Fitting a nanobody to the strand edge of an archaeal aspartyl protease

An exposed beta strand poses two chemical problems at once. Its backbone offers hydrogen bonds to a partner that lines up correctly, while its side chains need neighbors of suitable shape and polarity. On this archaeal aspartyl protease, the site combines a largely hydrophobic strand, an adjoining helix and a border of charged residues.

The target sequence: MGETIARLGFRKDRDGEPVILELLVDTGSTYSWIDARVLKALGITRARKRRFETITGRRVTRDLGDAYVDYRGEYAPTAVVFATPRDGQVLGLHALESLGLAVDPASGRLRRSRYLLAM

The starting nanobody, 125 residues long: QVQLVESGGGSVQAGGSLRLSCAASGYTLSSGTVGWFRQAPGKEREGVAALSNRMGSTYYADSVKGRFTVSLDNAKNTVYLQMNSLKPEDTALYYCAALDLPLLVSLAPELYDYWGQGTQVTVSA

In silico complex, binder last:
């Protein structure tokens, strides 16, 4: 019942044609997980590997690439995980914070953070 | 077997309108994403419009925004492209395409799995 869904764009660079995705927001995921076919069509390359641990303690290794994410005119670089069909897709915390967004707990919608954290 | 069949192409003078149709068989269009693409002589195929029924969203190329409208009739399993205020540069072979991923819209042709044979639109000055 409290699921947050976001509609936003992903692209390789500022000049690229975006793919507009509807993603479940998962603030428990460091990075966004995007279907590898979509990332390949965007021309995003597998730049590095990372290990992840699920809530059940299972460990998986996945490739990461770099994309730009946009939301209602806001634009930010973000790392993305090349997801398999079994992994599903989510919008992760890195993308949200890079866009200056938070989940409004009352409505379950995304809203702009009033203030970003500073040192 | 998935088949997509476009119709409704033709010749029209600049400023006119046409409505393209794409009827699908062997695949339910509302379960995925559908798109319209076009290719003019000597040019690369380009995305025109995309629609995801599950997202309730559409996405348009800048060159057609405000002039073209994509829509889906679930009962007829048919997607439409209403083209208004047509210009000579809209002259092209128009393709319908489908992608079995429901929660995205994209004008990237390499994502799309199923393609029709196309219908010609010719716009005279």
């Amino acid at each position: 019942m409290g699921e947050t869904i976001a509609r936003l764009g992903f692209r390789k660079d500022r000049d690229g044609e975006p793919v507009i995705l509807e993603l479940l927001v998962d603030t428990g995921s460091t990075y966004s997980w995007i279907d590898a076919r979509v990332l390949k069509a965007l021309g995003i390359t597998r730049a590095r590997k990372r290990r992840f641990e699920t809530i059940t303690g299972r460990r998986v290794t996945r490739d990461l690439g770099d994309a730009y994410v946009d939301y209602r005119g806001e634009y930010a670089p973000t790392a993305v995980v090349f997801a398999t069909p079994r992994d599903g897709q989510v919008l992760g915390l890195h993308a949200l914070e890079s866009l200056g967004l938070a989940v409004d707990p009352a409505s379950g919608r995304l809203r702009r953070s009033r203030y970003l954290l500073a040192m | 077997q998935v088949q997509l069949v476009e119709s409704g192409g033709g010749s029209v003078q600049a400023g006119g309108s046409l409505r393209l149709s794409c009827a699908a068989s062997g695949y339910t269009l509302s379960s995925g994403t559908v798109g319209w693409f076009r290719q003019a002589p000597g040019k690369e195929r380009e995305g025109v419009a995309a629609l995801s029924n599950r997202m309730g969203s559409t996405y348009y190329a800048d060159s057609v925004k405000g002039r073209f409208t994509v829509s889906l009739d679930n009962a007829k399993n048919t997607v439409y492209l209403q083209m208004n205020s047509l210009k000579p540069e809209d002259t092209a072979l128009y393709y319908c395409a489908a992608l079995d991923l429901p929660l995205l819209v994209s004008l990237a042709p390499e994502l799309y799995d199923y393609w029709g044979q196309g219908t010609q639109v010719t716009v005279s000055a």

Numbering runs sequentially along each chain and follows no antibody scheme. All structures and outcomes here are computed, and only experiments could confirm them.

At the start, the nanobody's CDR3 loop pairs its backbone with target Ile20 and Glu22, and reaches the helix carrying Arg37, Val38 and Ala41. CDR2 meets target Arg7, Glu17, Pro18, Ile20 and Glu22. Every mutation below is in the nanobody, and each variant is built on and compared with the best design so far, called the template.

The first variant changes Leu101 to Ser in CDR3, where the leucine only grazes target Asp35 and Val38. It ranks better, and Ser101 enters the template. The serine makes no lasting contact, and nanobody Val105 and Leu107 lose side-chain contacts with target Ile20 and Glu17. The contacts do not explain the gain, though a small polar residue may suit a spot where leucine is poorly buried.

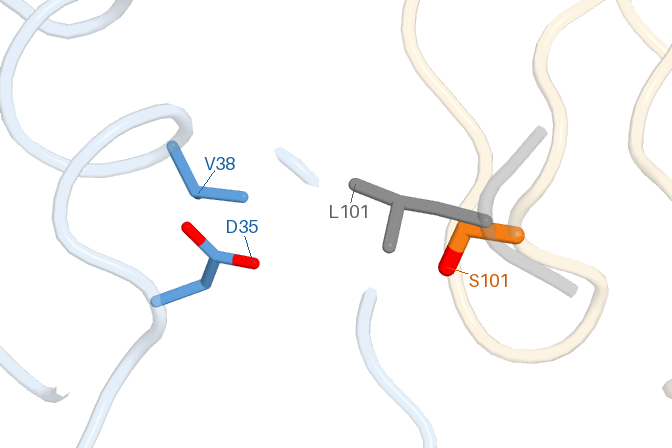
Leu101 to Ser near target Asp35 and Val38, with the old side chain in gray, the new one in orange and target residues in blue. Each close-up shows one of several predicted models, with close polar atoms joined by dashes; the discussion ignores those that don't recur across predictions.

Next comes Leu107 to Ile, at a CDR3 position that now has no stable contact with the target. This ranks better and is carried forward. The isoleucine just brushes target Glu17, which is little to account for the gain. Its branching near the backbone may help steady the loop.

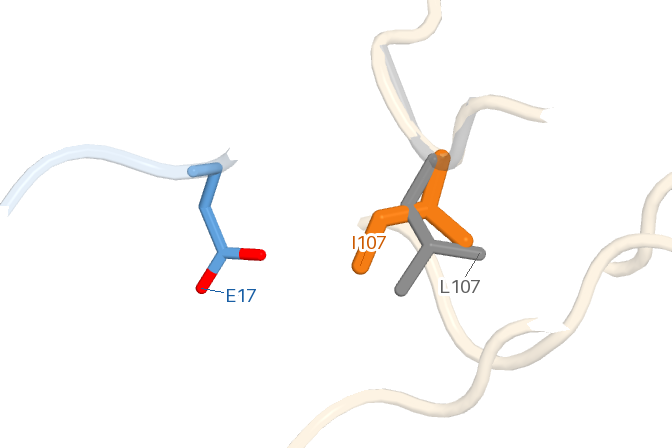
Leu107 to Ile beside target Glu17.

In CDR2, Tyr59 hydrogen bonds to target Glu17 and rests against Pro18. Changing Tyr59 to Gln gives a variant that ranks far worse. Glutamine keeps a hydrogen bond to Glu17 and adds one to the Pro18 backbone, while nanobody Ile107 settles against Glu17. The packing against proline is gone, however, suggesting that polar contacts alone cannot replace the ring.

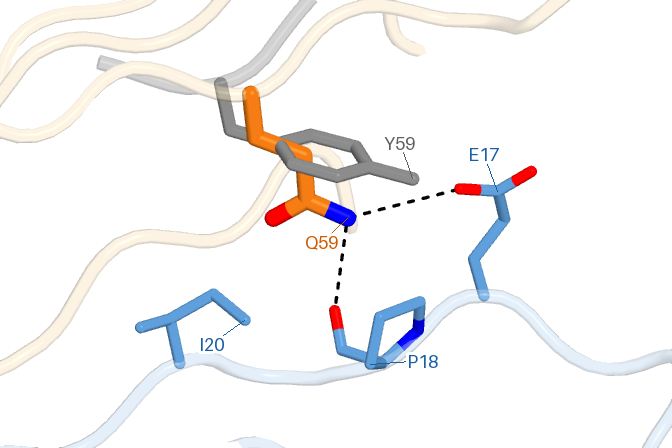
Tyr59 to Gln with target Glu17, Pro18 and Ile20.

Another variant combines Met55 to Leu, Tyr59 to Arg and Glu110 to Ser. Met55 in CDR2 bonds through its backbone to target Arg7 and lies against Arg7, Ile20, Leu21 and Glu22. Tyr59 holds target Glu17 and Pro18, and Glu110 in CDR3 touches Ala41. The combination ranks worse, and the nanobody sits differently. Leu55 now meets target Asp26, Arg59 forms a salt bridge with Glu3, and Ser110 skims Arg86. Changing both CDR2 anchors may release the original arrangement, but no single mutation can be blamed.

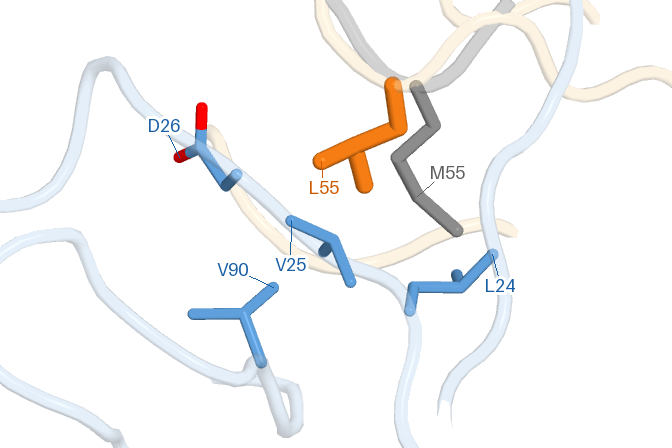
Met55 to Leu near target Leu24, Val25, Asp26 and Val90, with the old binder overlaid on the new pose.

Tyr59 to Glu is then tried with Ile107 to Leu, Glu110 to Gln and Asp113 to Gly. The original residues contact target Glu17 and Pro18, Glu17 lightly, Ala41, and Arg37, respectively, the last through a salt bridge from CDR3. The result ranks far worse, with no reliable placement on the target. Putting a negative charge beside Glu17 and deleting the salt bridge are both plausible costs.

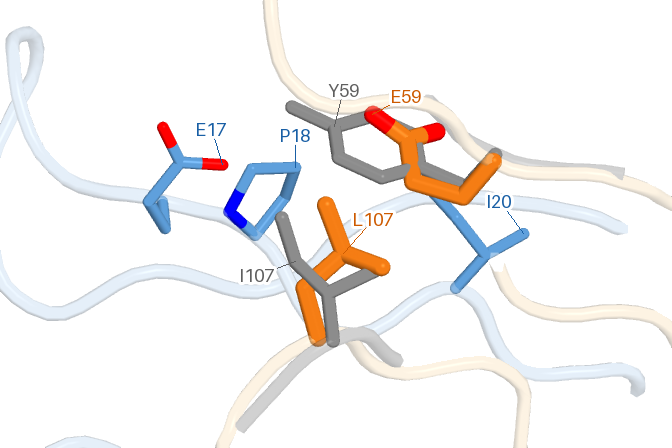
Tyr59 to Glu and Ile107 to Leu near target Glu17, Pro18 and Ile20, overlaid on the template's pose.

The next set is Tyr59 to Leu, Leu104 to Tyr, Val105 to Gln and Ile107 to Val. Tyr59 and Ile107 flank target Glu17. In the middle of CDR3, Leu104 nestles against target Val19 and Leu21, and Val105 pairs its backbone with Ile20. This variant also ranks far worse, and its position on the target is uncertain. Larger, more polar side chains may fit the hydrophobic strand poorly, though the lost tyrosine could be enough.

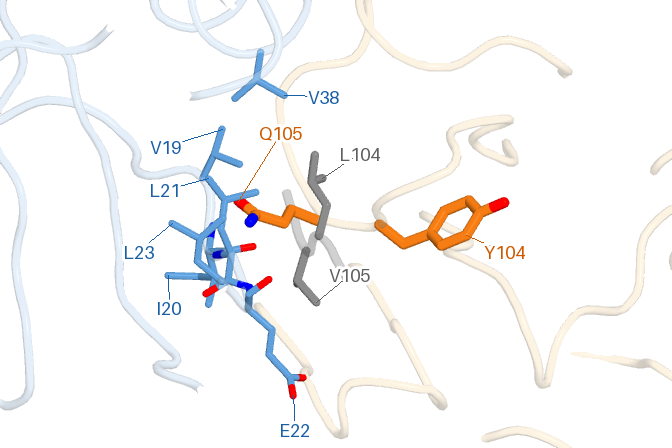
Leu104 to Tyr and Val105 to Gln along target Val19 to Leu23 and Val38, overlaid on the template's pose.

Glu110 to Ile, on its own, replaces the charged side chain lying against target Ala41 with a hydrophobic one. The ranking is essentially unchanged, and the template keeps its glutamate. Isoleucine touches the same alanine, so this contact appears not to depend on charge.

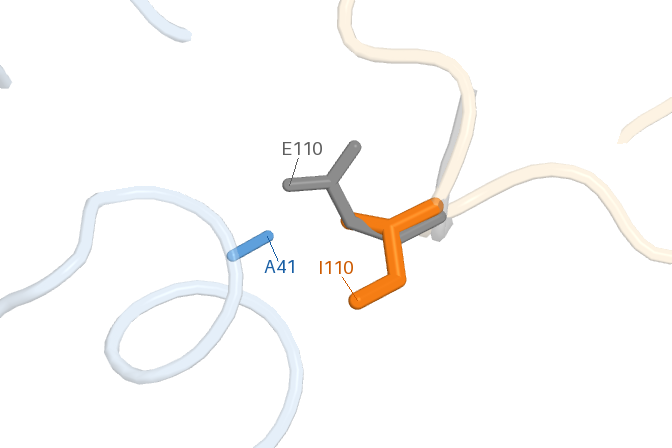
Glu110 to Ile beside target Ala41.

Tyr59 to His, Leu103 to Met and Glu110 to Ala arrive together. Tyr59 engages target Glu17 and Pro18, Leu103 in CDR3 meets Glu22 through both backbone pairing and packing, and Glu110 touches Ala41. The trio ranks far worse. Yet each replacement preserves those contacts, and nanobody Ile107 gains one with Glu17, so the contacts leave the drop unexplained. Histidine's shorter reach could matter, but it is not tested alone.

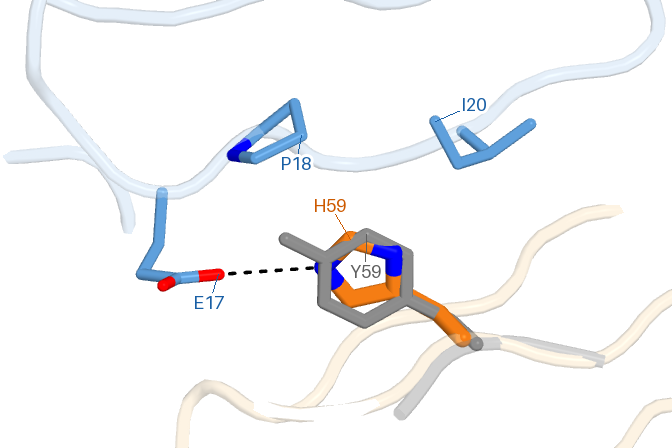
Tyr59 to His with target Glu17, Pro18 and Ile20.

Met55 to Phe alters the side chain that lies among target Arg7, Ile20, Leu21 and Glu22. It ranks far worse, and the complex can no longer be modelled with confidence. A flexible, unbranched methionine can probably follow this surface in a way that a rigid ring cannot.

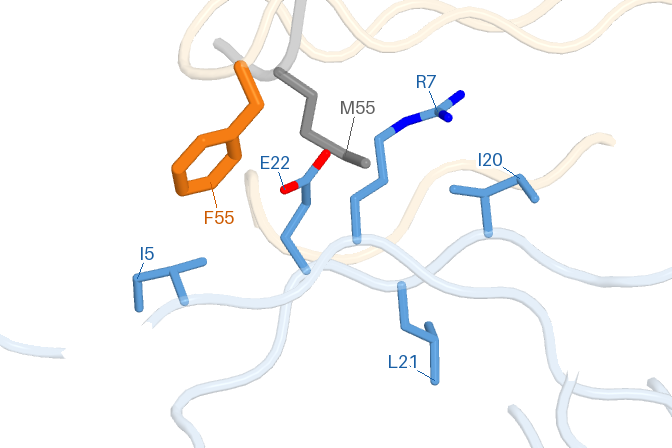
Met55 to Phe among target Ile5, Arg7, Ile20, Leu21 and Glu22.

Within CDR3, Val105 to Leu and Ser106 to Leu accompany Asp113 to Tyr. Val105 pairs with the target Ile20 backbone, Ser106 sits against Val19, and Asp113 forms the salt bridge to Arg37. The variant ranks far worse and finds no dependable binding position. Crowding at the strand and loss of the charge pair could each contribute.

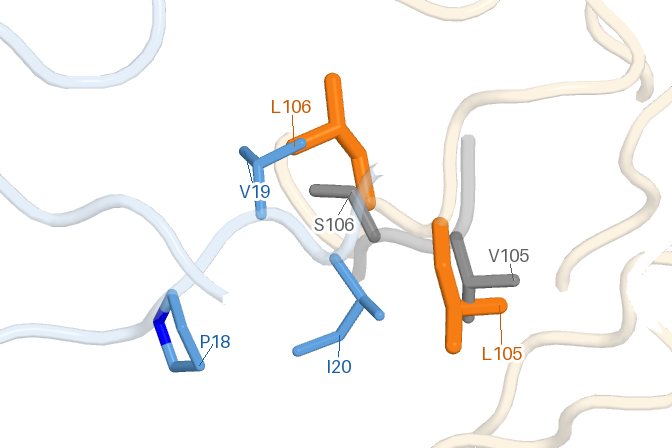
Val105 to Leu and Ser106 to Leu near target Pro18, Val19 and Ile20, overlaid on the template's pose.

Tyr59 to Asn is combined with Leu104 to Phe, Ser106 to Thr and Leu111 to Gln. Tyr59 contacts target Glu17 and Pro18, Leu104 covers Val19 and Leu21, and Ser106 adjoins Val19. Leu111 in CDR3 lies along target Arg37, Val38 and Ala41, with a backbone hydrogen bond to Arg37. Again the ranking is far worse and the placement unresolved. Reshaping both leucine contacts may spoil the hydrophobic fit, although the tyrosine is also missing.

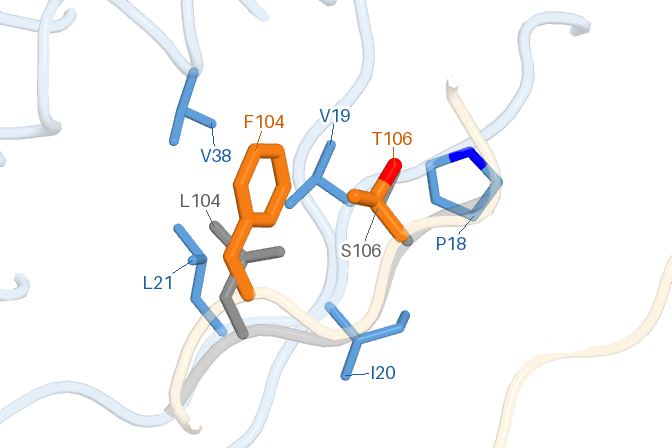
Leu104 to Phe and Ser106 to Thr near target Pro18 to Leu21 and Val38, overlaid on the template's pose.

Tyr59 to Phe removes only the hydroxyl from the residue that bonds to target Glu17 and leans on Pro18. This ranks far worse. The ring stays against Pro18, but the hydrogen bond disappears, as does nanobody Glu110's contact with target Ala41. Taken with the glutamine result, this suggests that the position needs both ring and hydroxyl, probably in tyrosine's particular geometry.

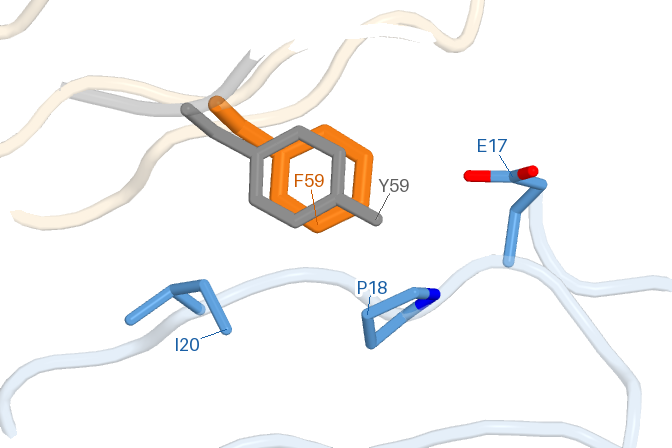
Tyr59 to Phe with target Glu17, Pro18 and Ile20.

Leu103 to Asn, Val105 to Ile and Ala108 to Val all fall in CDR3. Leu103 and Val105 pair with the backbones of target Glu22 and Ile20, Leu103 also leans on Glu22, and Ala108 has no consistent partner. The variant ranks better and becomes the template. Both backbone pairings survive, Ile105 adds packing against Ile20, and Val108 reaches target Glu17 and Ala41.

Elsewhere in the nanobody, Ser106 gains a hydrogen bond to the target Pro18 backbone, Ile107 presses against Glu17, and Leu111 reaches Val19, while Met55 loses touch with Ile20. Modest increases in bulk seem to seat the loop more closely, but the credit belongs to the group.

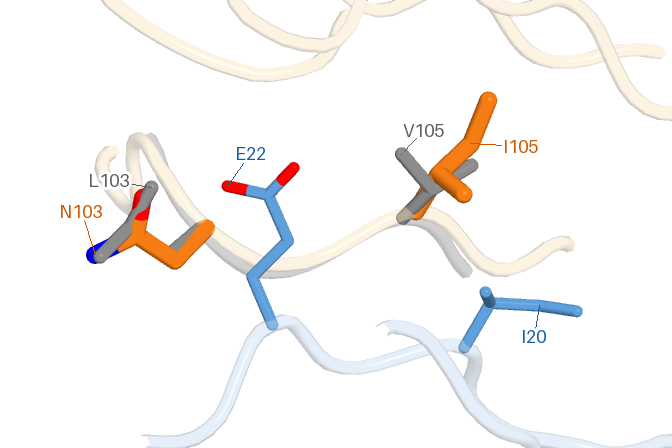
Leu103 to Asn and Val105 to Ile beside target Ile20 and Glu22.

On this template come Ser57 to Tyr, Leu104 to Lys, Ser106 to Ala and Val108 to Phe. Ser57 in CDR2 hydrogen bonds to target Arg7, Leu104 covers Val19 and Leu21, Ser106 meets Pro18 and Val19, and Val108 touches Glu17 and Ala41. The outcome ranks far worse, and the nanobody shifts. Tyr57 moves to target Ile20, Lys104 to Val38, and Phe108 lies against Glu17, Val19 and Leu42. Ala106 keeps Val19 but loses the Pro18 hydrogen bond, and nanobody Leu111 leaves Val19. Added bulk and a charge on the hydrophobic patch probably disturb the fit.

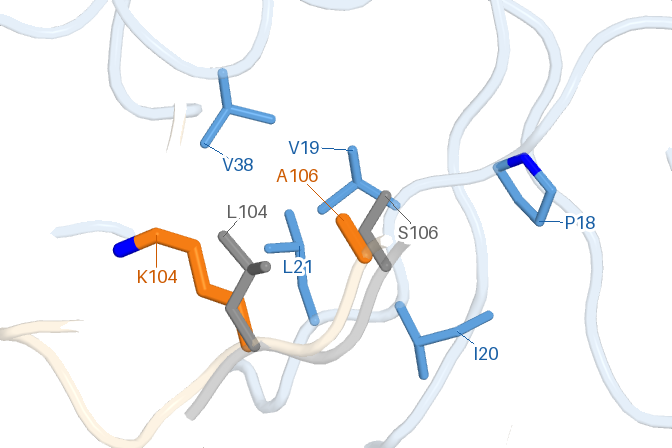
Leu104 to Lys and Ser106 to Ala near target Pro18 to Leu21 and Val38.

Thr28 to Pro and Thr33 to Val in CDR1 are tried with Gly56 to Asp and Ser57 to Ala in CDR2. Of the originals, only Ser57 engages the target consistently, through its hydrogen bond to Arg7. This ranks better, and all four mutations are kept. Ala57 merely grazes Arg7, and the others still make no sustained contact, so the contacts offer no explanation. Firmer loops, or a distant attraction between Asp56 and target Arg7, are possibilities.

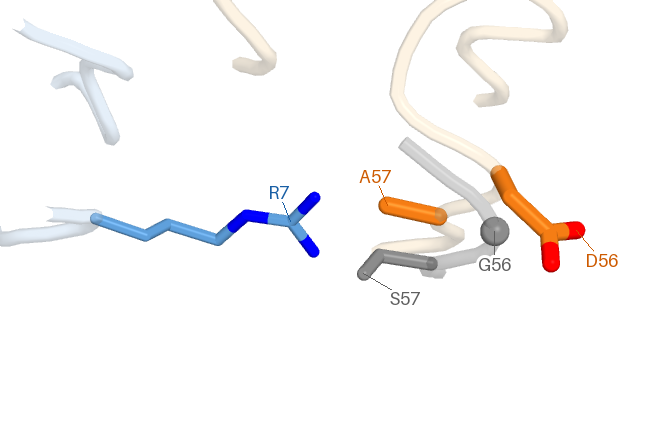
Ser57 to Ala and Gly56 to Asp near target Arg7.

Tyr59 to Asn returns alongside Asn103 to Tyr, Ile107 to Asn and Leu111 to Phe. Here Tyr59 contacts target Glu17, Pro18 and Ile20, Asn103 hydrogen bonds to the Glu22 backbone, Ile107 lies against Glu17, and Leu111 spans Val19, Val38 and Ala41. The variant ranks far worse, without a trustworthy model of the complex. Losing Tyr59 may be sufficient, and the new rings could also crowd the interface.

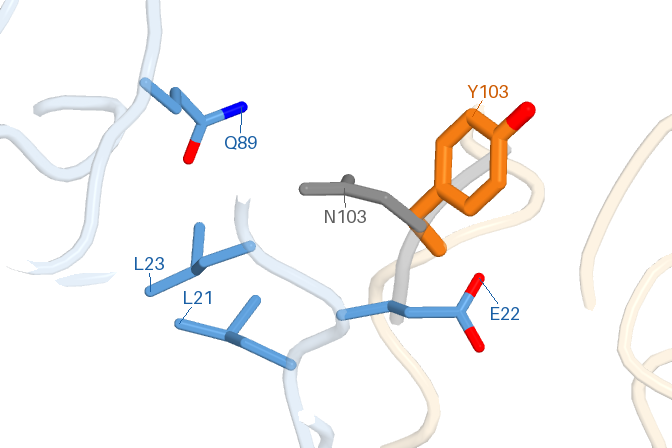
Asn103 to Tyr near target Leu21, Glu22, Leu23 and Gln89, overlaid on the template's pose.

The best design is therefore the template carrying Pro28, Val33, Asp56, Ala57, Ser101, Asn103, Ile105, Ile107 and Val108. It ranks far better than the starting nanobody, and its interface is predicted with confidence.

The final sequence: QVQLVESGGGSVQAGGSLRLSCAASGYPLSSGVVGWFRQAPGKEREGVAALSNRMDATYYADSVKGRFTVSLDNAKNTVYLQMNSLKPEDTALYYCAALDSPNLISIVPELYDYWGQGTQVTVSA

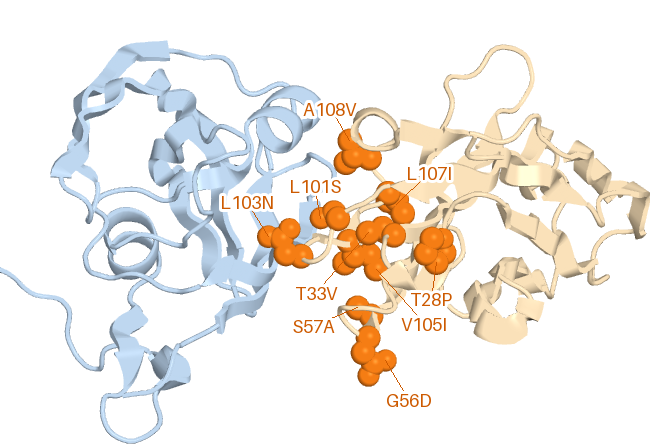
The final complex, with the target in pale blue, the nanobody in pale orange and side chains that differ from the start as orange spheres.

For this target, the predictions favor a CDR3 that pairs with the backbone of Ile20 and Glu22, here through nanobody Ile105 and Asn103. Around that pairing they favor moderate aliphatic side chains: Leu104 on target Val19 and Leu21, Leu111 on Val19, Val38 and Ala41, and Ile107 and Val108 near Glu17. Small Ser106 bonds to the target Pro18 backbone, and acidic Asp113 matches Arg37, although neither is tested alone. Nanobody position 110 accepts glutamate or isoleucine, and position 101 does better with serine than leucine.

The clearest predicted preferences are in CDR2: Tyr59 for target Glu17 and Pro18, and flexible Met55 beside Arg7, where the hydrogen bond from Ser57 appears dispensable. The predictions argue against replacing Tyr59, even with phenylalanine, or putting a ring at position 55. Less firmly, because those mutations come in groups, they discourage aromatic or charged side chains at the hydrophobic center of the CDR3 contact.